The starting design is a 121-residue nanobody (VHH) directed at an NHL repeat containing protein from Burkholderiaceae.

Target sequence: MRWLRGSFWRLRPPLRVVGVTDGKNVVPPGSLLVINPQGGLVTELKDQRLLDGHWDLTVIDGGRFARVFVSDVLNGKVARIDLSIGANGVQMLPGSTIIASGYLHRTDPAALVVGPTGLAYDPTHDVLYVASTGDNAVFAIYGAASANHDGGVGRMIYHDNKHLHGPLVLALAPNGHLVTANGDAVNPDPNQPSEIVEFTVDGQFVAQLQVDPAPRSAFGLAFDLDSNRHLQFTAVDDAINTATVWTLRTNNR

Starting nanobody: QVQLVESGGGLVQAGGSLRLSCAASGFDISNSRVAWYRQAPGKEREWVAAINADYGTTRYADSVKGRFTISRDNAKNTVYLQMNSLKPEDTAVYYCNVQDGSSSRPAREYWGQGTQVTVSA

Modelled complex:
């Protein structure tokens, strides 16, 4: 999971699988752990309405204030948690709210995770992009940092049944394109397992890359800079427990 | 030219029912995601219900689950919102929203003009 350039924040979601044969099972709410650079726990943030089965998060770090976007995969929602950060610790602010809902979701113990999953934030335009595995689509929430209401799923920007096969993680590349990994739980294609898909924010397919011939293997994505300021792209292959890092090298930069 | 026209709004007593229609022209809604939104006076527009393009999977806001049903008639190019057990807090202008995405063209979004629903105590 990606945080503010080596973020001090870690997500510790207690996900529970609810058995369909059990009838009415209660899934306990998850939490956010706030951890300092030494690995010490600063606080645990809980909220039954805002933090319920969360999968991914991304953070806007304003120093004394932060906004945490959270995909609540088990209930089909996206929350924004507003935080104040001071000498007396970290405090959830009253402006914290659900900013999106209505994404397709399900809790099936025999199935892969289906719901809103990967999040990518564009701070320049204040846009939160949401991968929705169940909807087999990617959505945009405009004005996400300032939203004070539930806007539904936002605007669908990419829905491509040829190339999307249950998007999971989502990353915003430095060139302004979006990149997602197919989880193969929705719209599977046995001839296209475990693919990474690049597309524009206007909904144009750009490229795809197969990570592993085994299905359900592509999982995590990240963009970062190495110590020499070279762009790196990382993809996780869950089938063989590896991560592959590509480094873009420029001769005069 | 794409148009969405909502109809079926009106005044109804609490506990009553209404059926809203969203008729589309200028495109085929069978491959689109269709949603209903509502906006009460002084409030932001909020999502109510949606039906997906593919298998017609439906979803509902928590405030309307069990009372509202969204459905689609592709032959009539129309989406319906059946609203039962209406409450005064359901009073709002109801809007139809259509979203369509494709690898071969930019994503498209359309809104209807809205239809008023008023629920009296």
């Amino acid at each position: 999971m990606r945080w503010l350039r080596g973020s001090f924040w870690r997500l510790r979601p207690p996900l529970r699988v609810v058995g369909v044969t059990d009838g009415k099972n209660v899934v306990p709410p998850g939490s956010l752990l706030v951890i300092n650079p030494q690995g010490g726990l600063v606080t645990e943030l809980k909220d039954q309405r805002l933090l319920d089965g969360h999968w991914d998060l991304t953070v806007i770090d304003g120093g004394r204030f932060a906004r945490v976007f959270v995909s609540d995969v088990l209930n089909g929602k996206v929350a924004r948690i507003d935080l104040s950060i001071g000498a007396n610790g970290v405090q959830m602010l009253p402006g914290s709210t659900i900013i999106a809902s209505g994404y397709l979701h399900r809790t099936d113990p025999a199935a892969l995770v289906v719901g809103p999953t990967g999040l990518a934030y564009d701070p320049t335009h204040d846009v939160l992009y949401v991968a929705s595995t169940g909807d087999n689509a990617v959505f945009a929430i405009y004005g996400a940092a300032s939203a004070n209401h539930d806007g539904g799923v936002g605007r669908m920007i990419y829905h491509d049944n040829k190339h999307l096969h249950g998007p999971l993680v989502l990353a915003l590349a430095p060139n302004g394109h979006l990149v997602t990994a197919n989880g193969d739980a929705v719209n599977p294609d046995p001839n296209q397992p475990s693919e990474i898909v690049e597309f524009t924010v206007d909904g144009q397919f750009v490229a795809q890359l197969q990570v592993d011939p085994a299905p359900r293997s592509a999982f995590g994505l990240a963009f970062d800079l190495d110590s020499n300021r070279h762009l790196q792209f990382t993809a996780v292959d869950d089938a063989i427990n590896t991560a592959t890092v590509w480094t873009l090298r420029t001769n005069n930069r | 030219q794409v148009q969405l026209v909502e109809s079926g709004g009106g005044l109804v007593q609490a506990g009553g029912s209404l059926r809203l229609s969203c008729a589309a022209s200028g495109f085929d809604i069978s491959n689109s995601r269709v949603a209903w939104y509502r906006q009460a006076p002084g409030k932001e527009r909020e999502w109510v219900a949606a039906i997906n393009a593919d298998y017609g999977t439906t979803r509902y806001a928590d405030s309307v689950k069990g009372r509202f049903t969204i459905s689609r008639d592709n032959a009539k190019n129309t989406v319906y919102l059946q609203m039962n057990s209406l409450k005064p807090e359901d009073t709002a202008v109801y809007y139809c929203n259509v979203q369509d995405g494709s690898s071969s063209r930019p994503a498209r979004e359309y809104w209807g003009q809205g239809t008023q629903v008023t629920v009296s105590a």

All structures here are computed, and each binding change reflects a model's assessment of the predicted interface, not a measurement. Residues are numbered sequentially along each chain, not by an antibody scheme.

The nanobody sits on a surface made mostly of loops, using both its CDRs and its framework. In CDR3, Gln99 hydrogen bonds to the backbone of target Gly154 and Met156, and the backbone of Ala107 bonds to target Arg155. In CDR2, Asn52 and Arg59 converge on target Asp135, while Arg33 of CDR1 rests on target Val153 and Met156. From the framework, Trp47 covers target Ser101, Gly102 and Gly152, Tyr37 bonds to the backbone of target Gly151, Glu44 meets target His149, and Asp62 forms a salt bridge with target Lys77.

## Ser103 to Thr and Glu109 to Tyr

The first mutant alters two CDR3 residues: Ser103, which lies against target Asp160, and Glu109, which grazes target Arg155. It is predicted to bind much more weakly, and no reliable pose emerges. Removing a negative charge near the arginine may contribute, but the two mutations cannot be separated. The starting nanobody remains the working design.

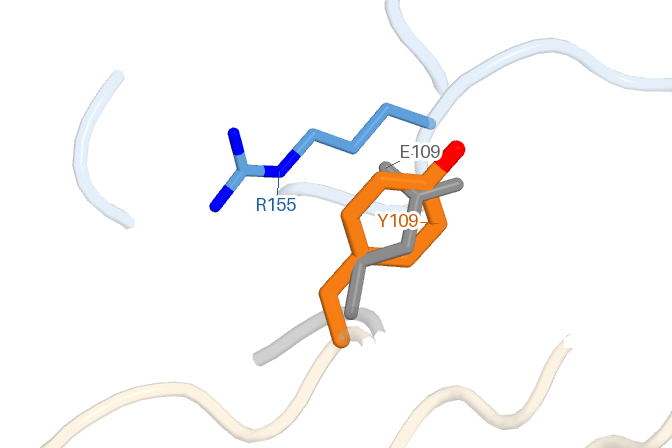
Glu109 to Tyr beside target Arg155, with the old side chain in gray, the new one in orange and the target in blue. Only one of the repeated predictions is pictured each time, with dashes for its possible hydrogen bonds; the text counts only contacts that most of the models share.

## Ser103 to Pro

Ser103, next to target Asp160, now changes alone, to proline. The mutation is predicted to be strongly deleterious and leaves the nanobody's placement uncertain. Proline restricts the backbone and removes its amide hydrogen, so it may keep CDR3 from taking the shape that fits the target.

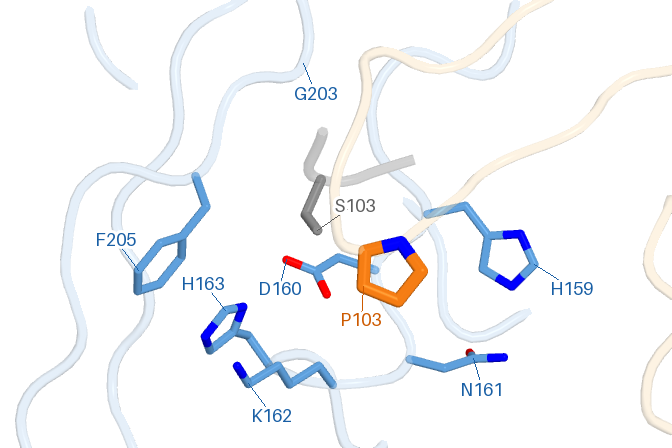
Ser103 to Pro, with target residues including His159, Asp160, His163 and Phe205.

## Arg59 to Leu and Gln99 to Tyr

In CDR2, Arg59 forms a salt bridge with target Asp135, bonds to the backbone of target Gly102 and leans on target Leu104. In CDR3, Gln99 bonds to the target backbone at Gly154 and Met156. Replacing them with leucine and tyrosine gives far weaker predicted binding, with no dependable pose. Two sets of polar contacts are disturbed at once, and either could account for the result.

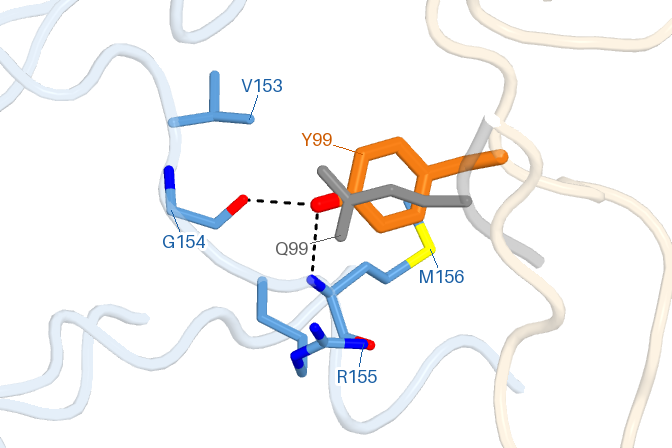
Gln99 to Tyr beside target Val153, Gly154, Arg155 and Met156.

## Thr57 to Ser

Thr57 in CDR2 touches target Leu104, and changing it to serine removes just a methyl group. This mutant is predicted to bind much more tightly and becomes the working design. Ser57 still touches the leucine, while over in CDR3, Glu109 now settles against target Arg155. The smaller side chain may let the nanobody seat more closely, though the local contacts do not explain so large a gain.

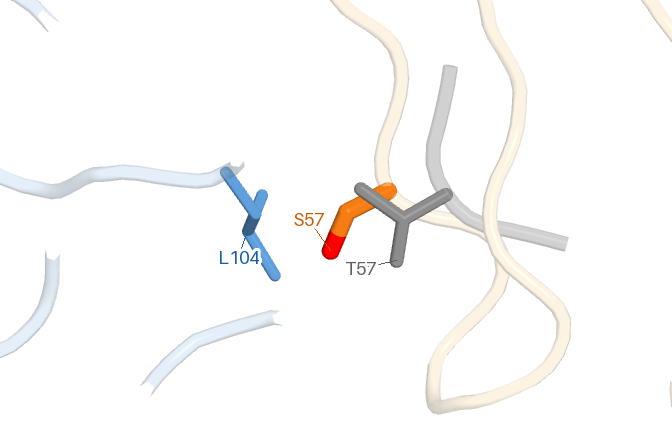
Thr57 to Ser next to target Leu104.

## Asp100 to Glu and Glu109 to Arg

Both mutations fall in CDR3, where Asp100 only brushes target Met156 and Glu109 now holds a salt bridge with target Arg155. Together they are predicted to be strongly deleterious, and the complex cannot be modelled with confidence. Placing one arginine against another is the likely problem, although the longer side chain at position 100 may also matter.

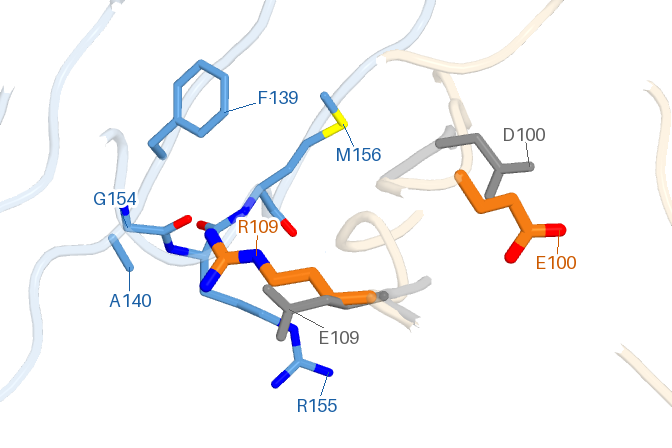
Asp100 to Glu and Glu109 to Arg, with target residues including Phe139, Arg155 and Met156.

## Ser32 to Ala

Ser32 in CDR1 has no lasting contact with the target. With alanine there, the nanobody is predicted to bind more weakly, so serine stays. Ala32 makes no steady contact either, and the interface offers no explanation for the loss.

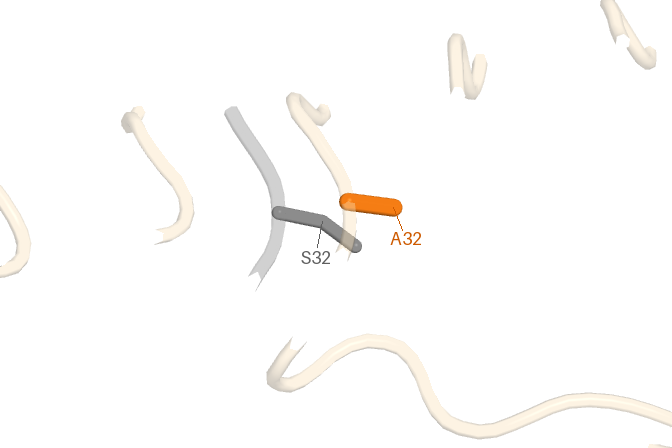
Ser32 to Ala, with no target residue near enough to be drawn.

## Asp54 to Gln and Asp100 to Leu

This mutant replaces two marginal aspartates: Asp54 in CDR2, just within reach of target Asn161, and Asp100 in CDR3, just within reach of target Met156. Predicted binding is much weaker, and there is no trustworthy pose. Such light contacts hardly account for this. Either aspartate might help shape its loop or supply useful charge, but the pair does not reveal which.

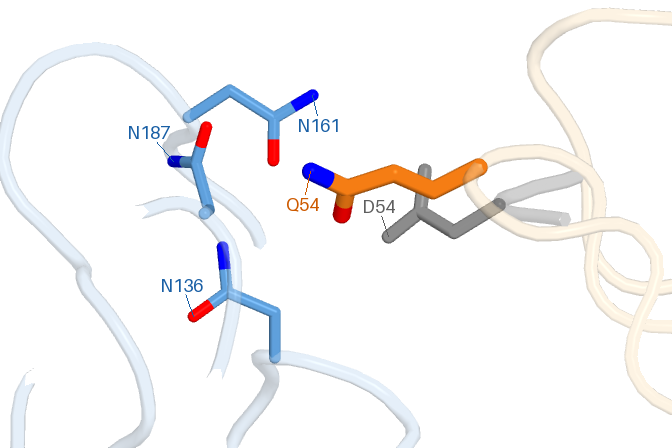
Asp54 to Gln near target Asn136, Asn161 and Asn187.

## Arg33 to Phe and Asn52 to His

In the working design, Arg33 of CDR1 bonds to the backbone of target Gly102, pairs with target Asp135 and touches target Val153. Asn52 of CDR2 hydrogen bonds to the same aspartate. Changing them to phenylalanine and histidine is predicted to be beneficial, and both mutations are carried forward.

Phe33 lies on target Val153 and Met156, and His52 sits against target Asp135 and His159. Nearby in the nanobody, Asp54 gains a hydrogen bond to target Asn161, and Tyr55 comes against target Asp135 and Asn136. An aromatic ring plausibly suits the nonpolar valine and methionine, while binder Arg59 still offers the aspartate a positive partner. Neither mutation can be credited alone.

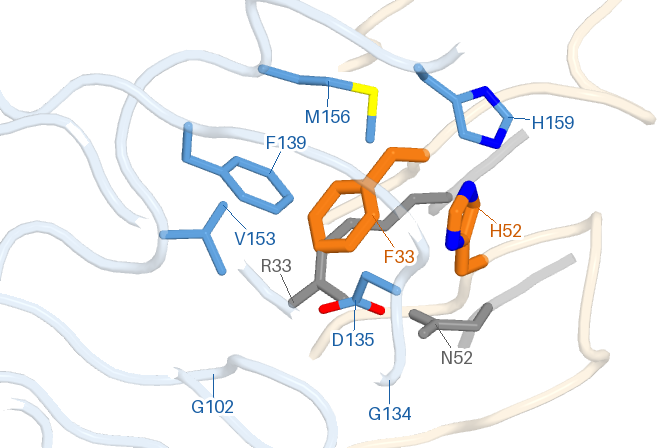
Arg33 to Phe and Asn52 to His, with target residues including Asp135, Val153, Met156 and His159.

## Gln99 to Tyr

Gln99, which bonds to the backbone of target Gly154 and Met156 and lies along target Arg155, now becomes tyrosine on its own. The mutant is predicted to bind far more weakly, with no settled pose. Tyrosine probably cannot reproduce the amide's hydrogen bonds in the available space. This mutation could therefore have been enough to undermine the earlier pairing with Arg59 to Leu.

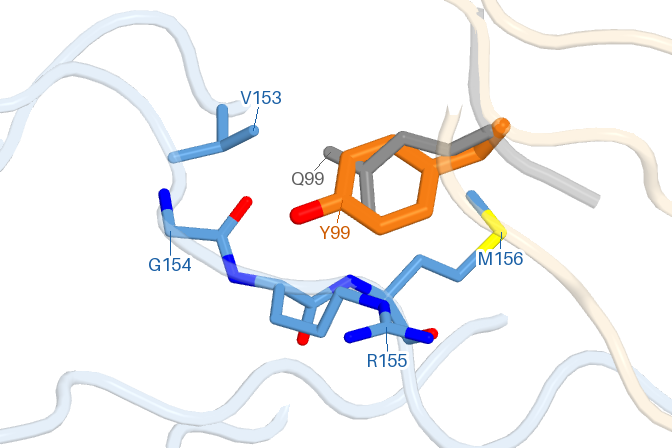
Gln99 to Tyr along the target segment from Val153 to Met156.

## Ser103 to Trp

A bulky tryptophan replaces the CDR3 serine that touches target Asp160. The mutation is predicted to be neutral and is not kept. Trp103 reaches target Tyr158, Asp160, His163 and Phe205, and its backbone bonds to that of Phe205, but binder Glu109 loses its salt bridge to target Arg155. The gains and the loss may cancel: a wider footprint need not mean tighter predicted binding.

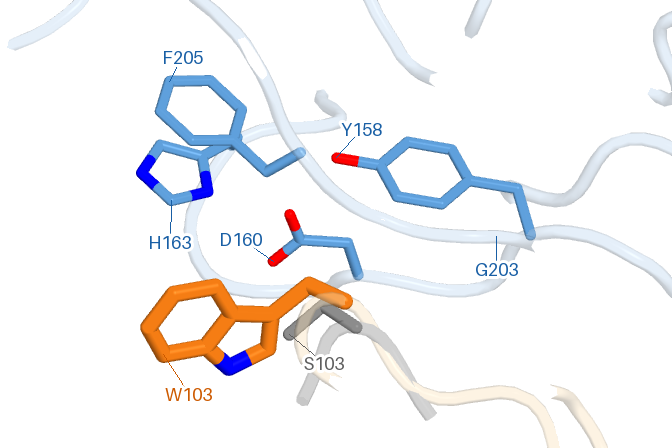
Ser103 to Trp among target Tyr158, Asp160, His163, Gly203 and Phe205.

## Glu109 to Trp

Glu109 in CDR3 both lies against target Arg155 and pairs with its charge. Tryptophan here is predicted to be strongly deleterious. The ring still contacts the arginine but cannot form a salt bridge, and binder Tyr55 slips away from target Asp135 and Asn136. The position appears to need negative charge more than bulk, which also fits the double mutants carrying tyrosine or arginine here.

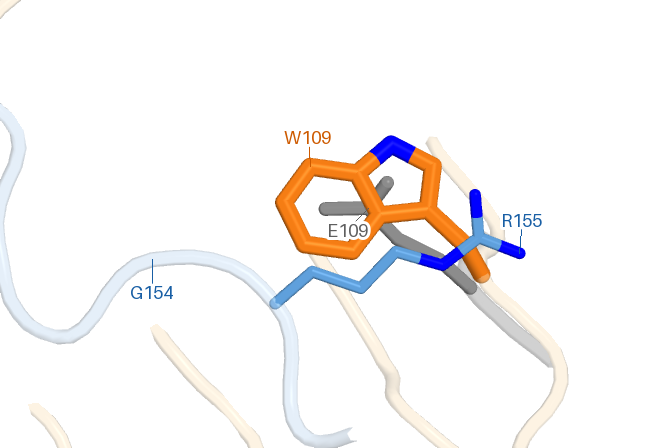
Glu109 to Trp beside target Gly154 and Arg155.

## Arg59 to Gln

Glutamine replaces the CDR2 arginine that spans target Gly102, Leu104 and Asp135. The mutant is predicted to bind more weakly. Gln59 merely touches the glycine, giving up the salt bridge, the backbone hydrogen bond and the leucine contact.

Its neighbours shift too. Binder Trp47 and His52 gain bonds to the target backbone at Asp150 and Gly102, respectively, but Phe33 leaves target Met156, His52 leaves target Asp135, and Asp54 loses a bond to target His159. The new bonds apparently cannot make up for arginine's reach and charge.

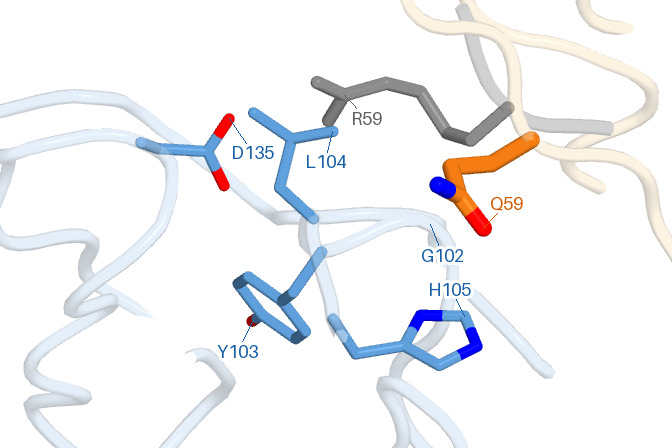
Arg59 to Gln, with target Gly102, Tyr103, Leu104, His105 and Asp135.

## Arg59 to Ala and Pro106 to Gly

Arg59, with its hold on target Gly102, Leu104 and Asp135, is cut back to alanine, while Pro106 in CDR3, which skims target Asp202 and Gln204, becomes glycine. Binding is predicted to be much weaker, and no clear pose results. Losing the arginine is probably part of the cause, and a more flexible CDR3 may add to it.

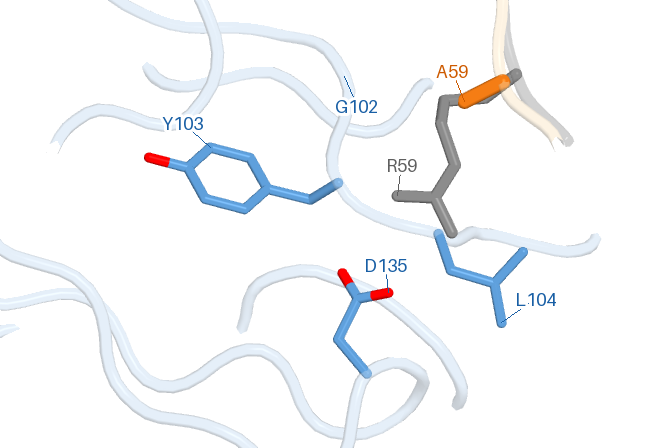
Arg59 to Ala near target Gly102, Tyr103, Leu104 and Asp135.

## Phe33 to Asp

Phe33 in CDR1 covers target Val153 and Met156. Aspartate in its place is predicted to be highly deleterious, leaving the binding mode unresolved. A short, charged side chain is likely a poor match for this nonpolar patch, and nearby target Asp135 may repel it.

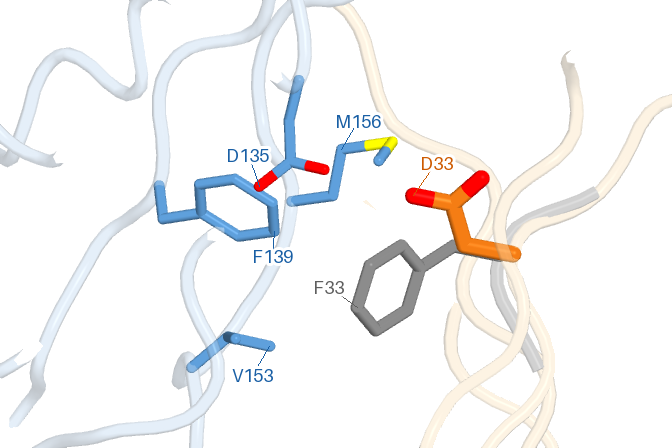
Phe33 to Asp, with target Asp135, Phe139, Val153 and Met156.

## Gln99 to Val

Valine puts a small, branched, nonpolar side chain where Gln99 bonds to the backbone of target Gly154 and Met156. The mutant is predicted to bind much more weakly and cannot be placed reliably. Since both a larger and a smaller replacement fare badly, glutamine's hydrogen bonding probably matters more than size alone.

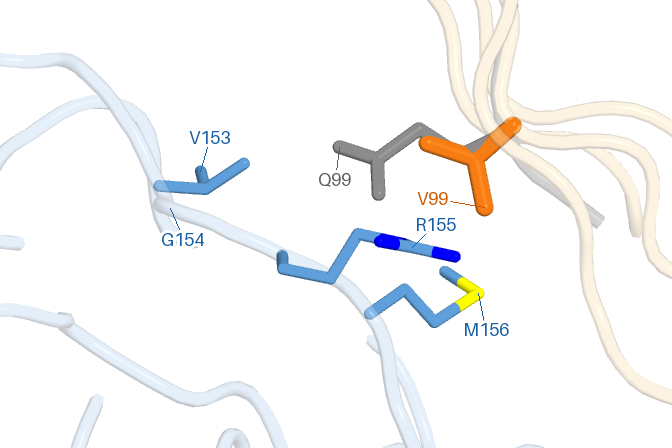
Gln99 to Val beside target Val153, Gly154, Arg155 and Met156.

## Gly101 to Ala

Gly101 in CDR3 shares a backbone hydrogen bond with target His159. The change to alanine is predicted to be beneficial and joins the working design. Ala101 rests against the histidine in place of that bond, and binder Arg105 gains a salt bridge with target Asp160 and a contact with target Gly203. The methyl group may fill a small gap or steady the loop in a shape that brings the arginine into reach.

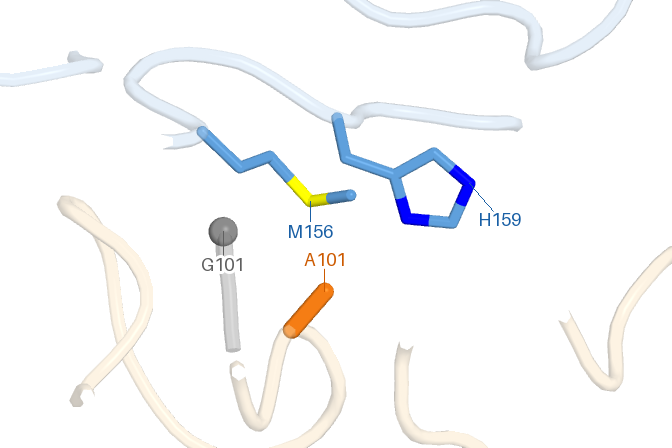
Gly101 to Ala near target Met156 and His159.

## Ser32 to Ala beside Phe33

Ser32 still has no steady target contact, but its CDR1 neighbour is now phenylalanine. This time alanine is predicted to be neutral, and serine is retained. Ala32 again forms no lasting contact. The contrast with the earlier loss suggests that the effect depends on the rest of the design.

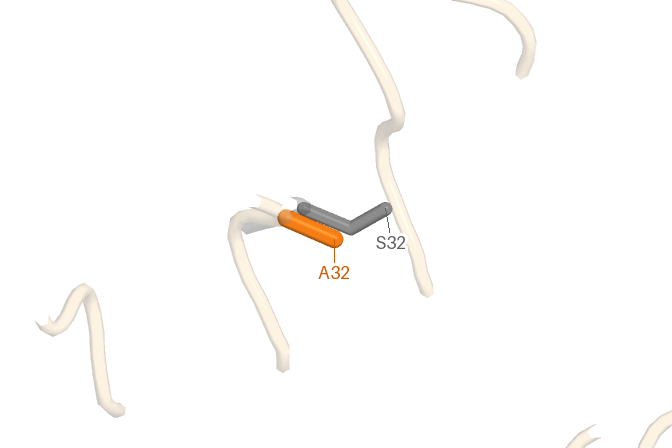
Ser32 to Ala, with no target residue within drawing distance.

## The resulting design and what the target favors

The best design overall carries Arg33 to Phe, Asn52 to His, Thr57 to Ser and Gly101 to Ala. It is predicted to bind much more tightly than the starting nanobody, and its interface is modelled with confidence.

Final nanobody: QVQLVESGGGLVQAGGSLRLSCAASGFDISNSFVAWYRQAPGKEREWVAAIHADYGSTRYADSVKGRFTISRDNAKNTVYLQMNSLKPEDTAVYYCNVQDASSSRPAREYWGQGTQVTVSA

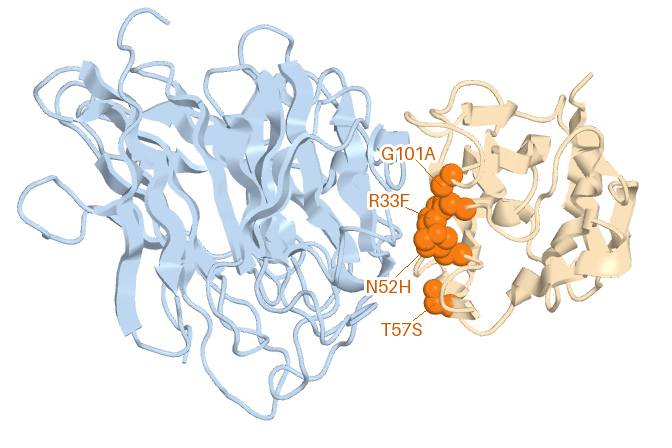
The whole final complex, with the target in pale blue, the nanobody in pale orange and the side chains that differ from the start as orange spheres.

The predictions favor three polar anchors on the binder: glutamine at 99 for the backbone of target Gly154 and Met156, glutamate at 109 for target Arg155, and arginine at 59 for target Asp135 and Gly102. They also favor Phe33 over target Val153 and Met156 together with His52 beside target Asp135, and small side chains at two close contacts, Ser57 at target Leu104 and Ala101 at target His159. Binder Trp47, Tyr55, Asp62 and Arg105 extend the modelled interface, though none is tested by mutation.

The predictions argue against bulky or nonpolar replacements for Gln99, loss of charge at 59 or 109, aspartate at 33, and proline at 103, a position that otherwise has room even for tryptophan. Binder Asp54, Asp100 and Pro106 change only within unfavorable pairs, so keeping them is prudent but unproven. Overall, this target's predicted preference is for matched charges, hydrogen bonds to its exposed backbone and a close fit around them.